Changing a minibinder against a bacterial antitoxin domain

The binder covers a patch of helices and loops where nonpolar and charged side chains lie side by side. This surface belongs to the target, a bacterial antitoxin Xre/MbcA/ParS-like toxin-binding domain-containing protein.

Target sequence: MPVATEQKVRALADDLRSQRRLAELLGVNPAQVSRWLRGQGIDEVNAARVEVLELVMSQLLRLYPSDLALRWLEGVNPHLGDRRPVDLIRCGRAAEVLDAIAAERTAALV

Starting binder, 76 residues: MILEEAEKYKKLLEEEFKKRNYPVTVTIEKISPGIYALAIKDIEDPDADEIFVTVGPKGLSDKAIDVVVKRYEELQ

Every structure and binding verdict here comes from computation rather than experiment. Each mutant is built from, and compared with, the working design: the best so far, initially the starting binder.

1. Q: Binder Phe52 packs on target Leu68, Arg71 and Trp72, and hydrogen-bonds backbone to backbone with target Val76. The binder's own Arg71 lies against target Arg84. What is the expected effect of F52L+R71Q? A: Binding is expected to diminish greatly, and no reliable pose emerges. Losing the aromatic ring may matter, but the two changes cannot be separated.

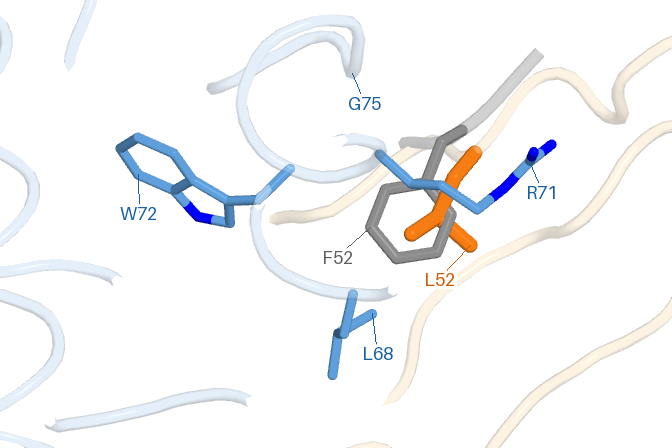
F52L near target Leu68, Arg71 and Trp72, with the old side chain gray, the new one orange and target residues blue. Here and below, any dashes link polar atoms that lie close in one sampled model; the text counts only contacts that most of the models share.

2. Q: Binder Glu50, in a loop, forms a salt bridge with target Arg71. Would you expect E50Y to help engagement? A: No, it should hinder it severely. The binder finds no convincing placement, probably because neutral, bulky tyrosine cannot replace the charge pairing.

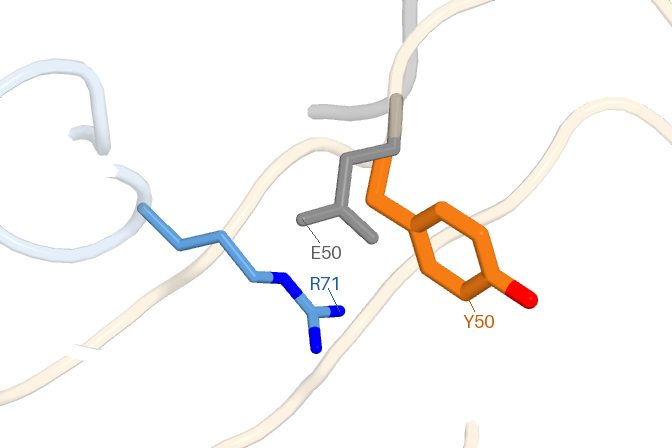
E50Y beside target Arg71.

3. Q: Binder Ala64, on the second helix, grazes target Asp82. Is A64S expected to increase affinity? A: Yes, a large increase is expected. Ser64 hydrogen-bonds to Asp82, so a small added hydroxyl seems to give that carboxylate a partner without crowding it. This becomes the working design.

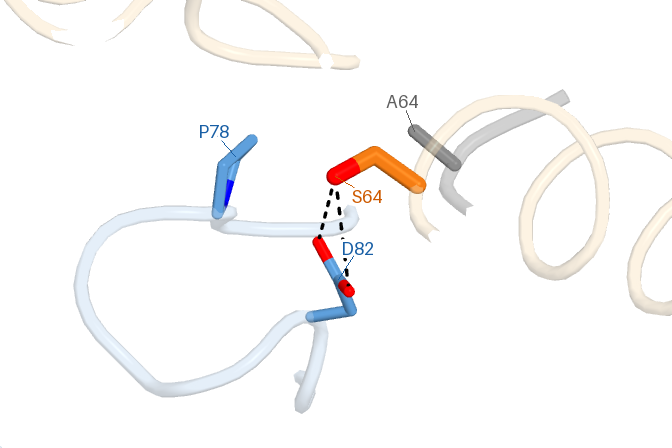
A64S near target Pro78 and Asp82.

4. Q: Binder Glu29, on the first strand, also forms a salt bridge with target Arg71. Does E29I improve recognition? A: No, predicted recognition worsens. Ile29 packs on target Leu68, but binder Ile31 and Phe52 lose that contact. The new packing apparently cannot repay these losses and the missing bridge.

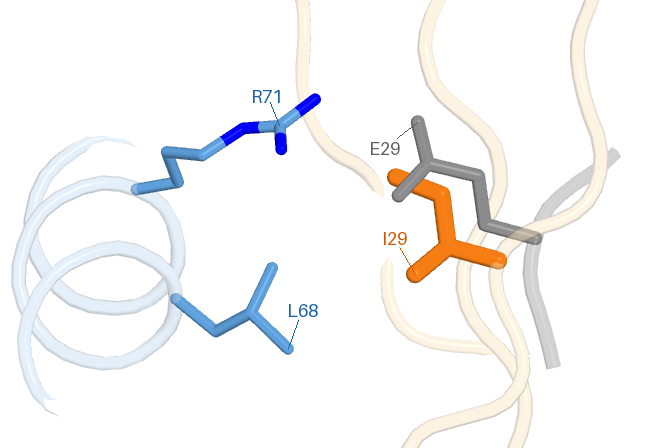
E29I near target Leu68 and Arg71.

5. Q: If we swap in E29R at that same acidic partner of target Arg71, does the binder hold on differently? A: Yes, it is predicted to lose much of its hold, with no dependable pose. Attraction between opposite charges has probably become repulsion between two arginines.

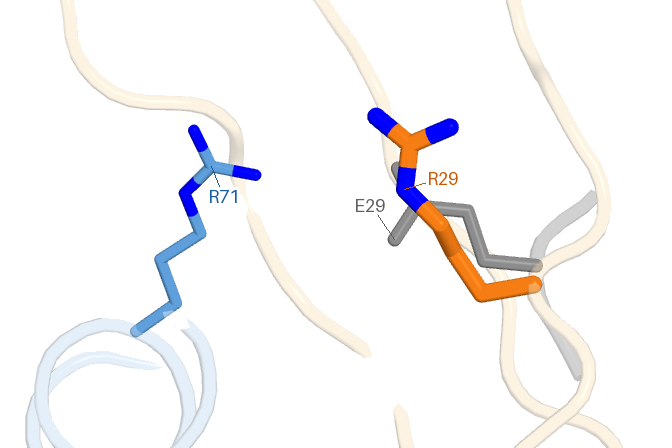
E29R beside target Arg71.

6. Q: Binder Ile31 packs on target Tyr64 and Leu68, while binder Arg71 meets the like-charged target Arg84. What should I31F+R71I do to binding? A: It is expected to diminish it sharply. No trustworthy complex forms. Phenylalanine may be too bulky, or the binder's arginine may pack usefully despite its charge.

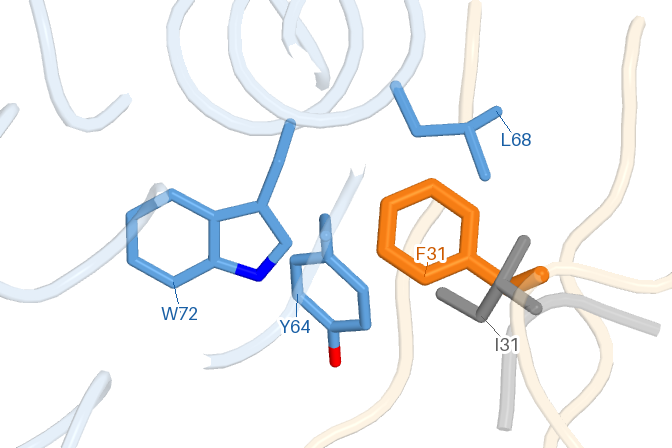
I31F near target Tyr64, Leu68 and Trp72.

7. Q: Binder Glu29 pairs with target Arg71, and binder Lys63 brushes target Asp82. Would you expect E29V+K63M to help? A: No, it should badly hinder engagement, and the pose becomes uncertain. Removing the acid again seems costly, though methionine's share is unknown.

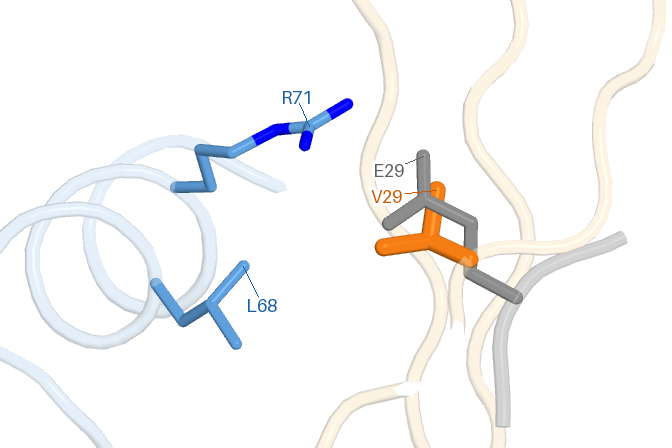
E29V near target Leu68 and Arg71.

8. Q: Binder Ala39, on the second strand, just reaches target Arg71, which binder Phe52 covers along with Leu68 and Trp72. Is A39L+F52I expected to raise affinity? A: No, a large decrease is expected. Both new side chains pack on target Arg71. Ile52 keeps the backbone bond and meets target Glu74 and Gly75, but leaves Leu68 and Trp72, perhaps lacking the ring's reach.

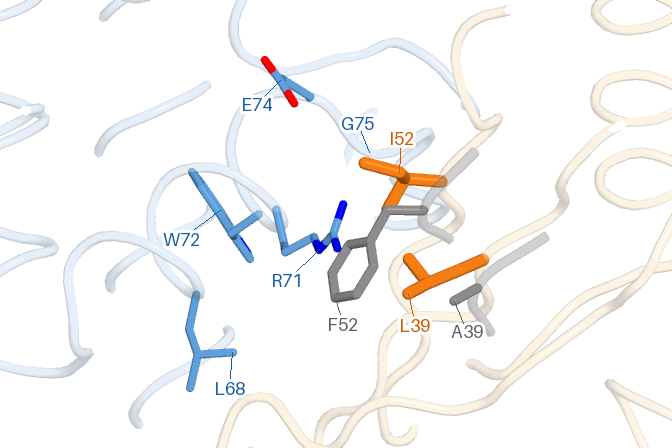
A39L+F52I near target Leu68, Arg71 and Trp72.

9. Q: Binder Pro33, in a loop, skims target Ala107 and Ala108, and binder Ile51 skims target Val76. Does P33A+I51M improve recognition? A: No, predicted recognition is far worse, with no settled pose. Such faint contacts do not explain this; the binder's own shape may depend on these residues.

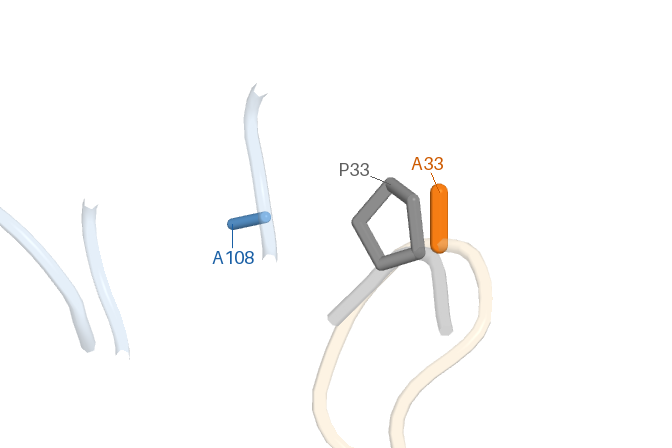
P33A near target Ala108.

10. Q: Binder Glu50 and Phe52 both engage target Arg71, through charge and packing respectively. Does the hold differ with E50Q+F52L? A: Yes, it is predicted to weaken greatly, leaving no credible placement. Losing the charge, the ring or both could be responsible.

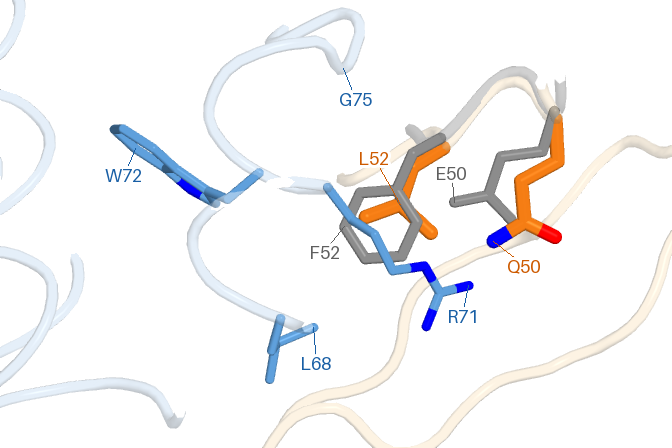
E50Q+F52L near target Leu68, Arg71 and Trp72.

11. Q: Binder Glu50 bridges to target Arg71, and binder Lys63 sits at the edge of target Asp82. What is the expected effect of E50D+K63L? A: Binding is expected to diminish. Asp50 keeps the bridge and Leu63 packs on target Pro78. However, binder Ser64 loses its hydrogen bond and binder Asp49 approaches the like-charged target Glu74, either of which may outweigh the new packing.

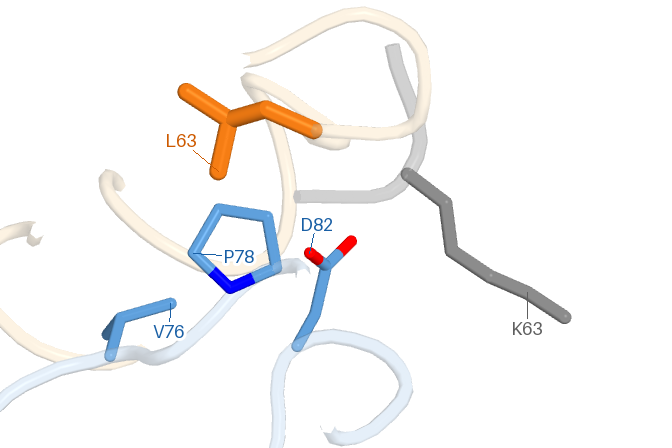
K63L near target Val76, Pro78 and Asp82.

12. Q: Binder Ile35 packs on target Glu104 and Ala107, and binder Phe52 on target Leu68, Arg71 and Trp72. Should I35L+F52Y help engagement? A: No, it is predicted to hinder it. Leu35 loses Ala107, Tyr52 loses Leu68, and binder Thr54 loses its backbone bond to target Val76. Even similar side chains seem to shift the fit.

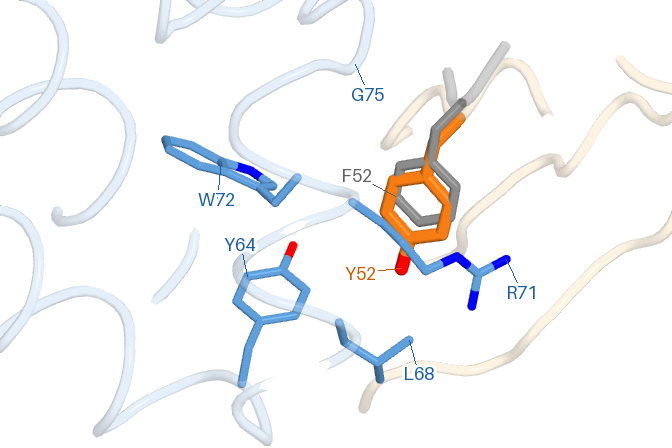
F52Y near target Leu68, Arg71 and Trp72.

13. Q: Binder Ser32 lightly touches target Tyr64 and Ala108, while binder Phe52 rests on target Leu68, Arg71 and Trp72. Is S32Y+F52E expected to increase affinity? A: No, a steep decrease is expected, without a reliable pose. Glutamate probably suits the greasy leucine and tryptophan poorly, and the added tyrosine may crowd its neighbours.

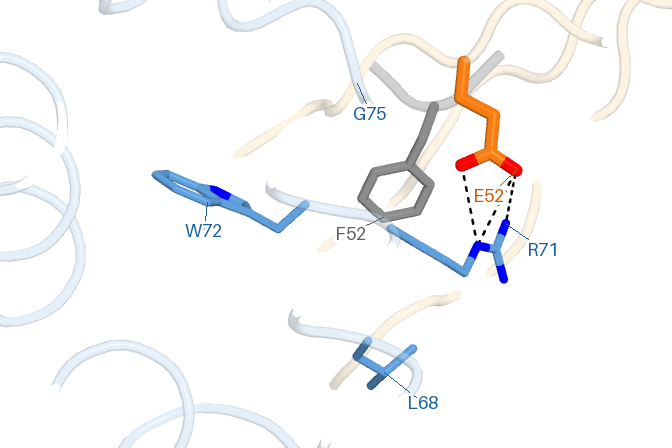
F52E near target Leu68, Arg71 and Trp72.

14. Q: Binder Ala39 and Lys63 make only glancing contact with target Arg71 and Asp82, respectively. Does A39E+K63R improve recognition? A: No, predicted recognition worsens greatly. Yet both new residues form salt bridges with those partners, and Arg63 hydrogen-bonds to the backbone of target Gly81. The contacts do not explain the result.

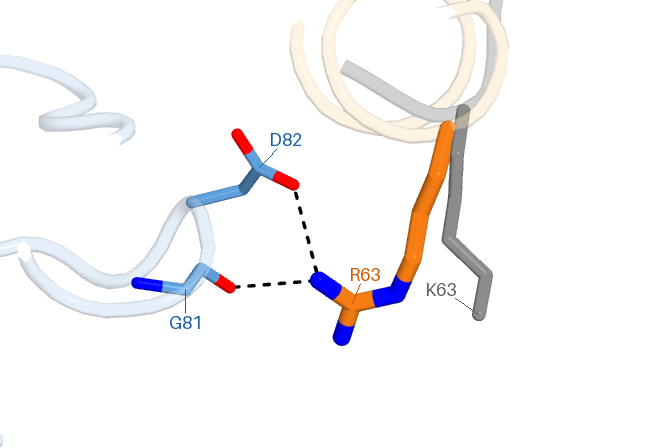
K63R near target Gly81 and Asp82.

15. Q: Binder Ile31 packs on target Tyr64 and Leu68, and binder Gly56, in a loop, has no steady target contact. Does I31L+G56P alter the hold? A: Yes, the binder is predicted to hold on better. Leu31 keeps both contacts, and Pro56 and binder Val53 now pack on target Pro78, though binder Leu60 leaves it and Phe52 leaves Leu68. Proline may add surface and stiffen the loop, but neither change is tested alone here. Both enter the working design.

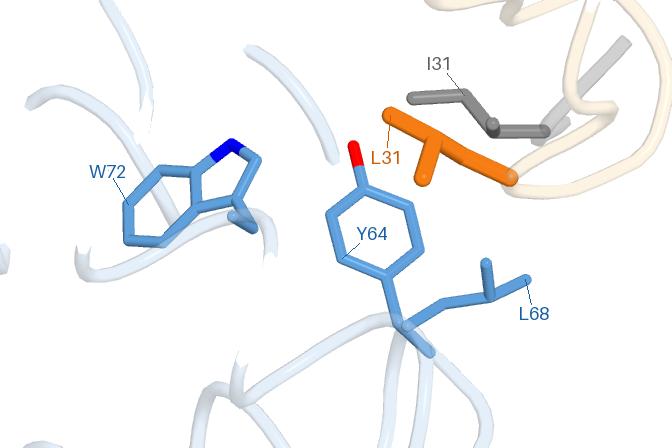
I31L near target Tyr64, Leu68 and Trp72.

16. Q: Binder Lys30 grazes target Leu68, and binder Ile35 now packs on target Glu104 and Ala108. What should K30E+I35K do to binding? A: It is expected to diminish it greatly. Glu30 still only grazes Leu68. Lys35 gains a salt bridge to Glu104 but loses Ala108, and binder Val53 loses target Val76. The lost packing or the charge reversal at position 30 may outweigh the bridge.

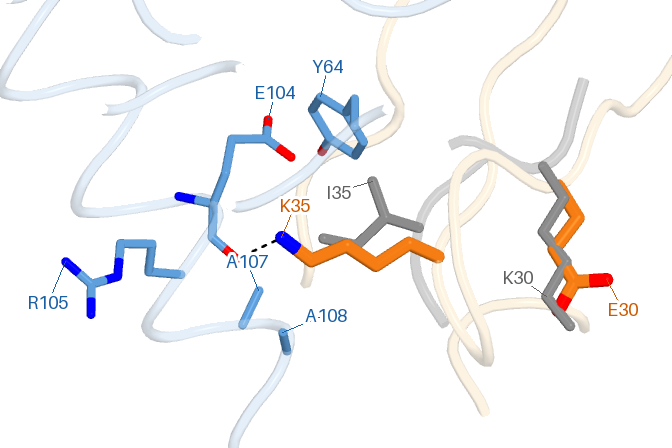
K30E+I35K near target Glu104, Ala107 and Ala108.

17. Q: Binder Glu29 packs and pairs with target Arg71, and binder Leu31 covers target Tyr64 and Leu68. Would you expect E29Q+L31I to help? A: No, it should hinder engagement considerably. Gln29 offers Arg71 only a hydrogen bond, and Ile31 keeps only Tyr64. This fits a need for negative charge at position 29, although the reversion may contribute.

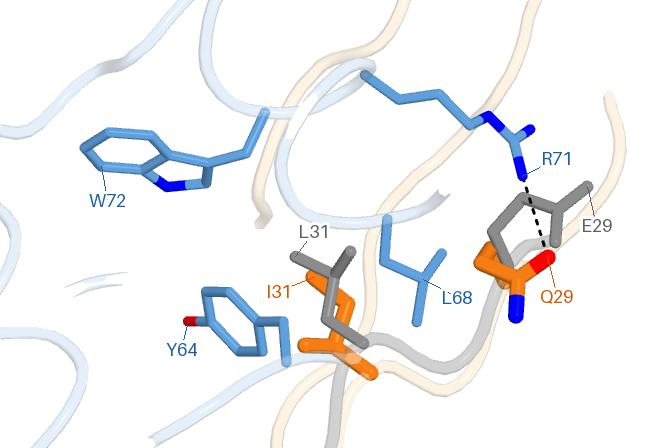
E29Q+L31I near target Tyr64, Leu68 and Arg71.

18. Q: Binder Ile35 packs on target Glu104 and Ala108, and binder Thr54 bonds through its backbone to target Val76. Is I35R+T54V expected to increase affinity? A: Yes, an increase is expected. Arg35 bridges to Glu104 and packs on target Ala107. Val54 keeps the backbone bond and packs on target Asn77, while binder Phe52 regains Leu68. Combining charge pairing with packing probably helps, though the credit cannot be divided. Both changes join the working design.

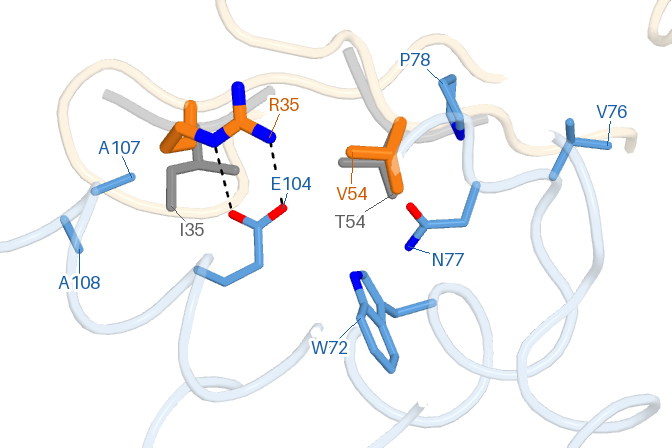
I35R+T54V near target Val76, Asn77, Glu104 and Ala107.

19. Q: Binder Arg35 engages target Glu104 and Ala107, and binder Ser64 hydrogen-bonds to target Asp82. Does R35T+S64G improve recognition? A: No, predicted recognition is much worse. Thr35 and Gly64 scarcely reach those partners, and a salt bridge from binder Lys63 to Asp82 also disappears. The shorter side chains probably loosen both sites.

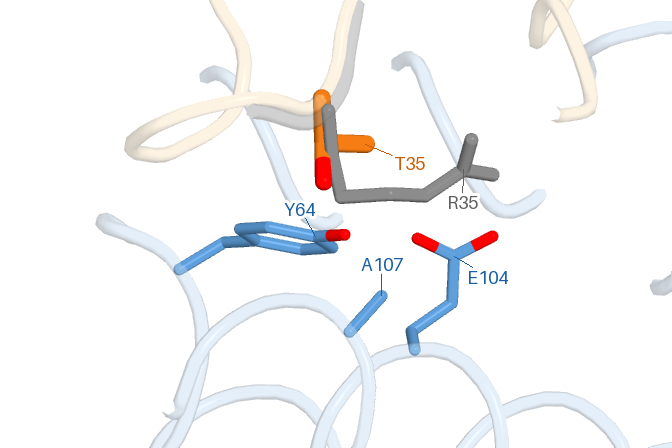
R35T near target Tyr64, Glu104 and Ala107.

The best design overall is mutant 18, carrying I31L+I35R+T54V+G56P+A64S. It has a confidently modelled interface and is predicted to bind far better than the starting binder.

Final binder: MILEEAEKYKKLLEEEFKKRNYPVTVTIEKLSPGRYALAIKDIEDPDADEIFVVVPPKGLSDKSIDVVVKRYEELQ

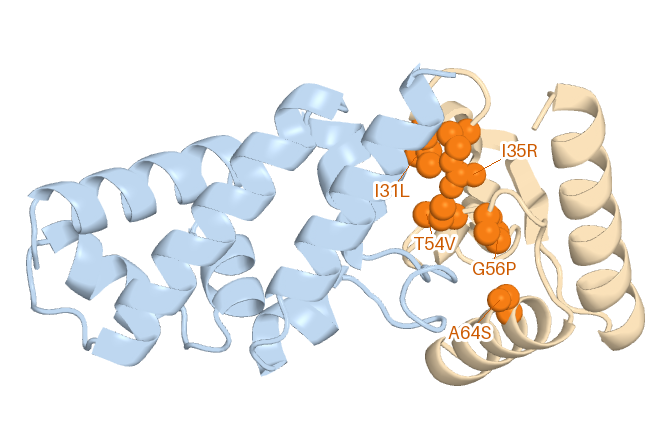
The final complex, with the target pale blue, the binder pale orange and side chains that differ from the start as orange spheres.

What does this target want? The predictions favor acids at binder positions 29 and 50, both glutamate here, around target Arg71. They favor phenylalanine at 52 against target Leu68, Arg71 and Trp72, with the backbones of 52 and 54 bonded to target Val76. The clearest single gain is a small hydrogen-bond donor, serine, at 64 facing target Asp82.

With evidence only from paired changes, they also favor leucine at 31 on target Tyr64 and Leu68, proline at 56 on target Pro78, valine at 54 on target Asn77, and arginine at 35 reaching target Glu104 and Ala107.

They argue against removing or reversing either acid's charge. Replacing Phe52 or enlarging Ala39 also looks risky, though neither is tested alone. Avoid assuming that an extra salt bridge is enough, since mutants that gain one can still be predicted to bind far worse.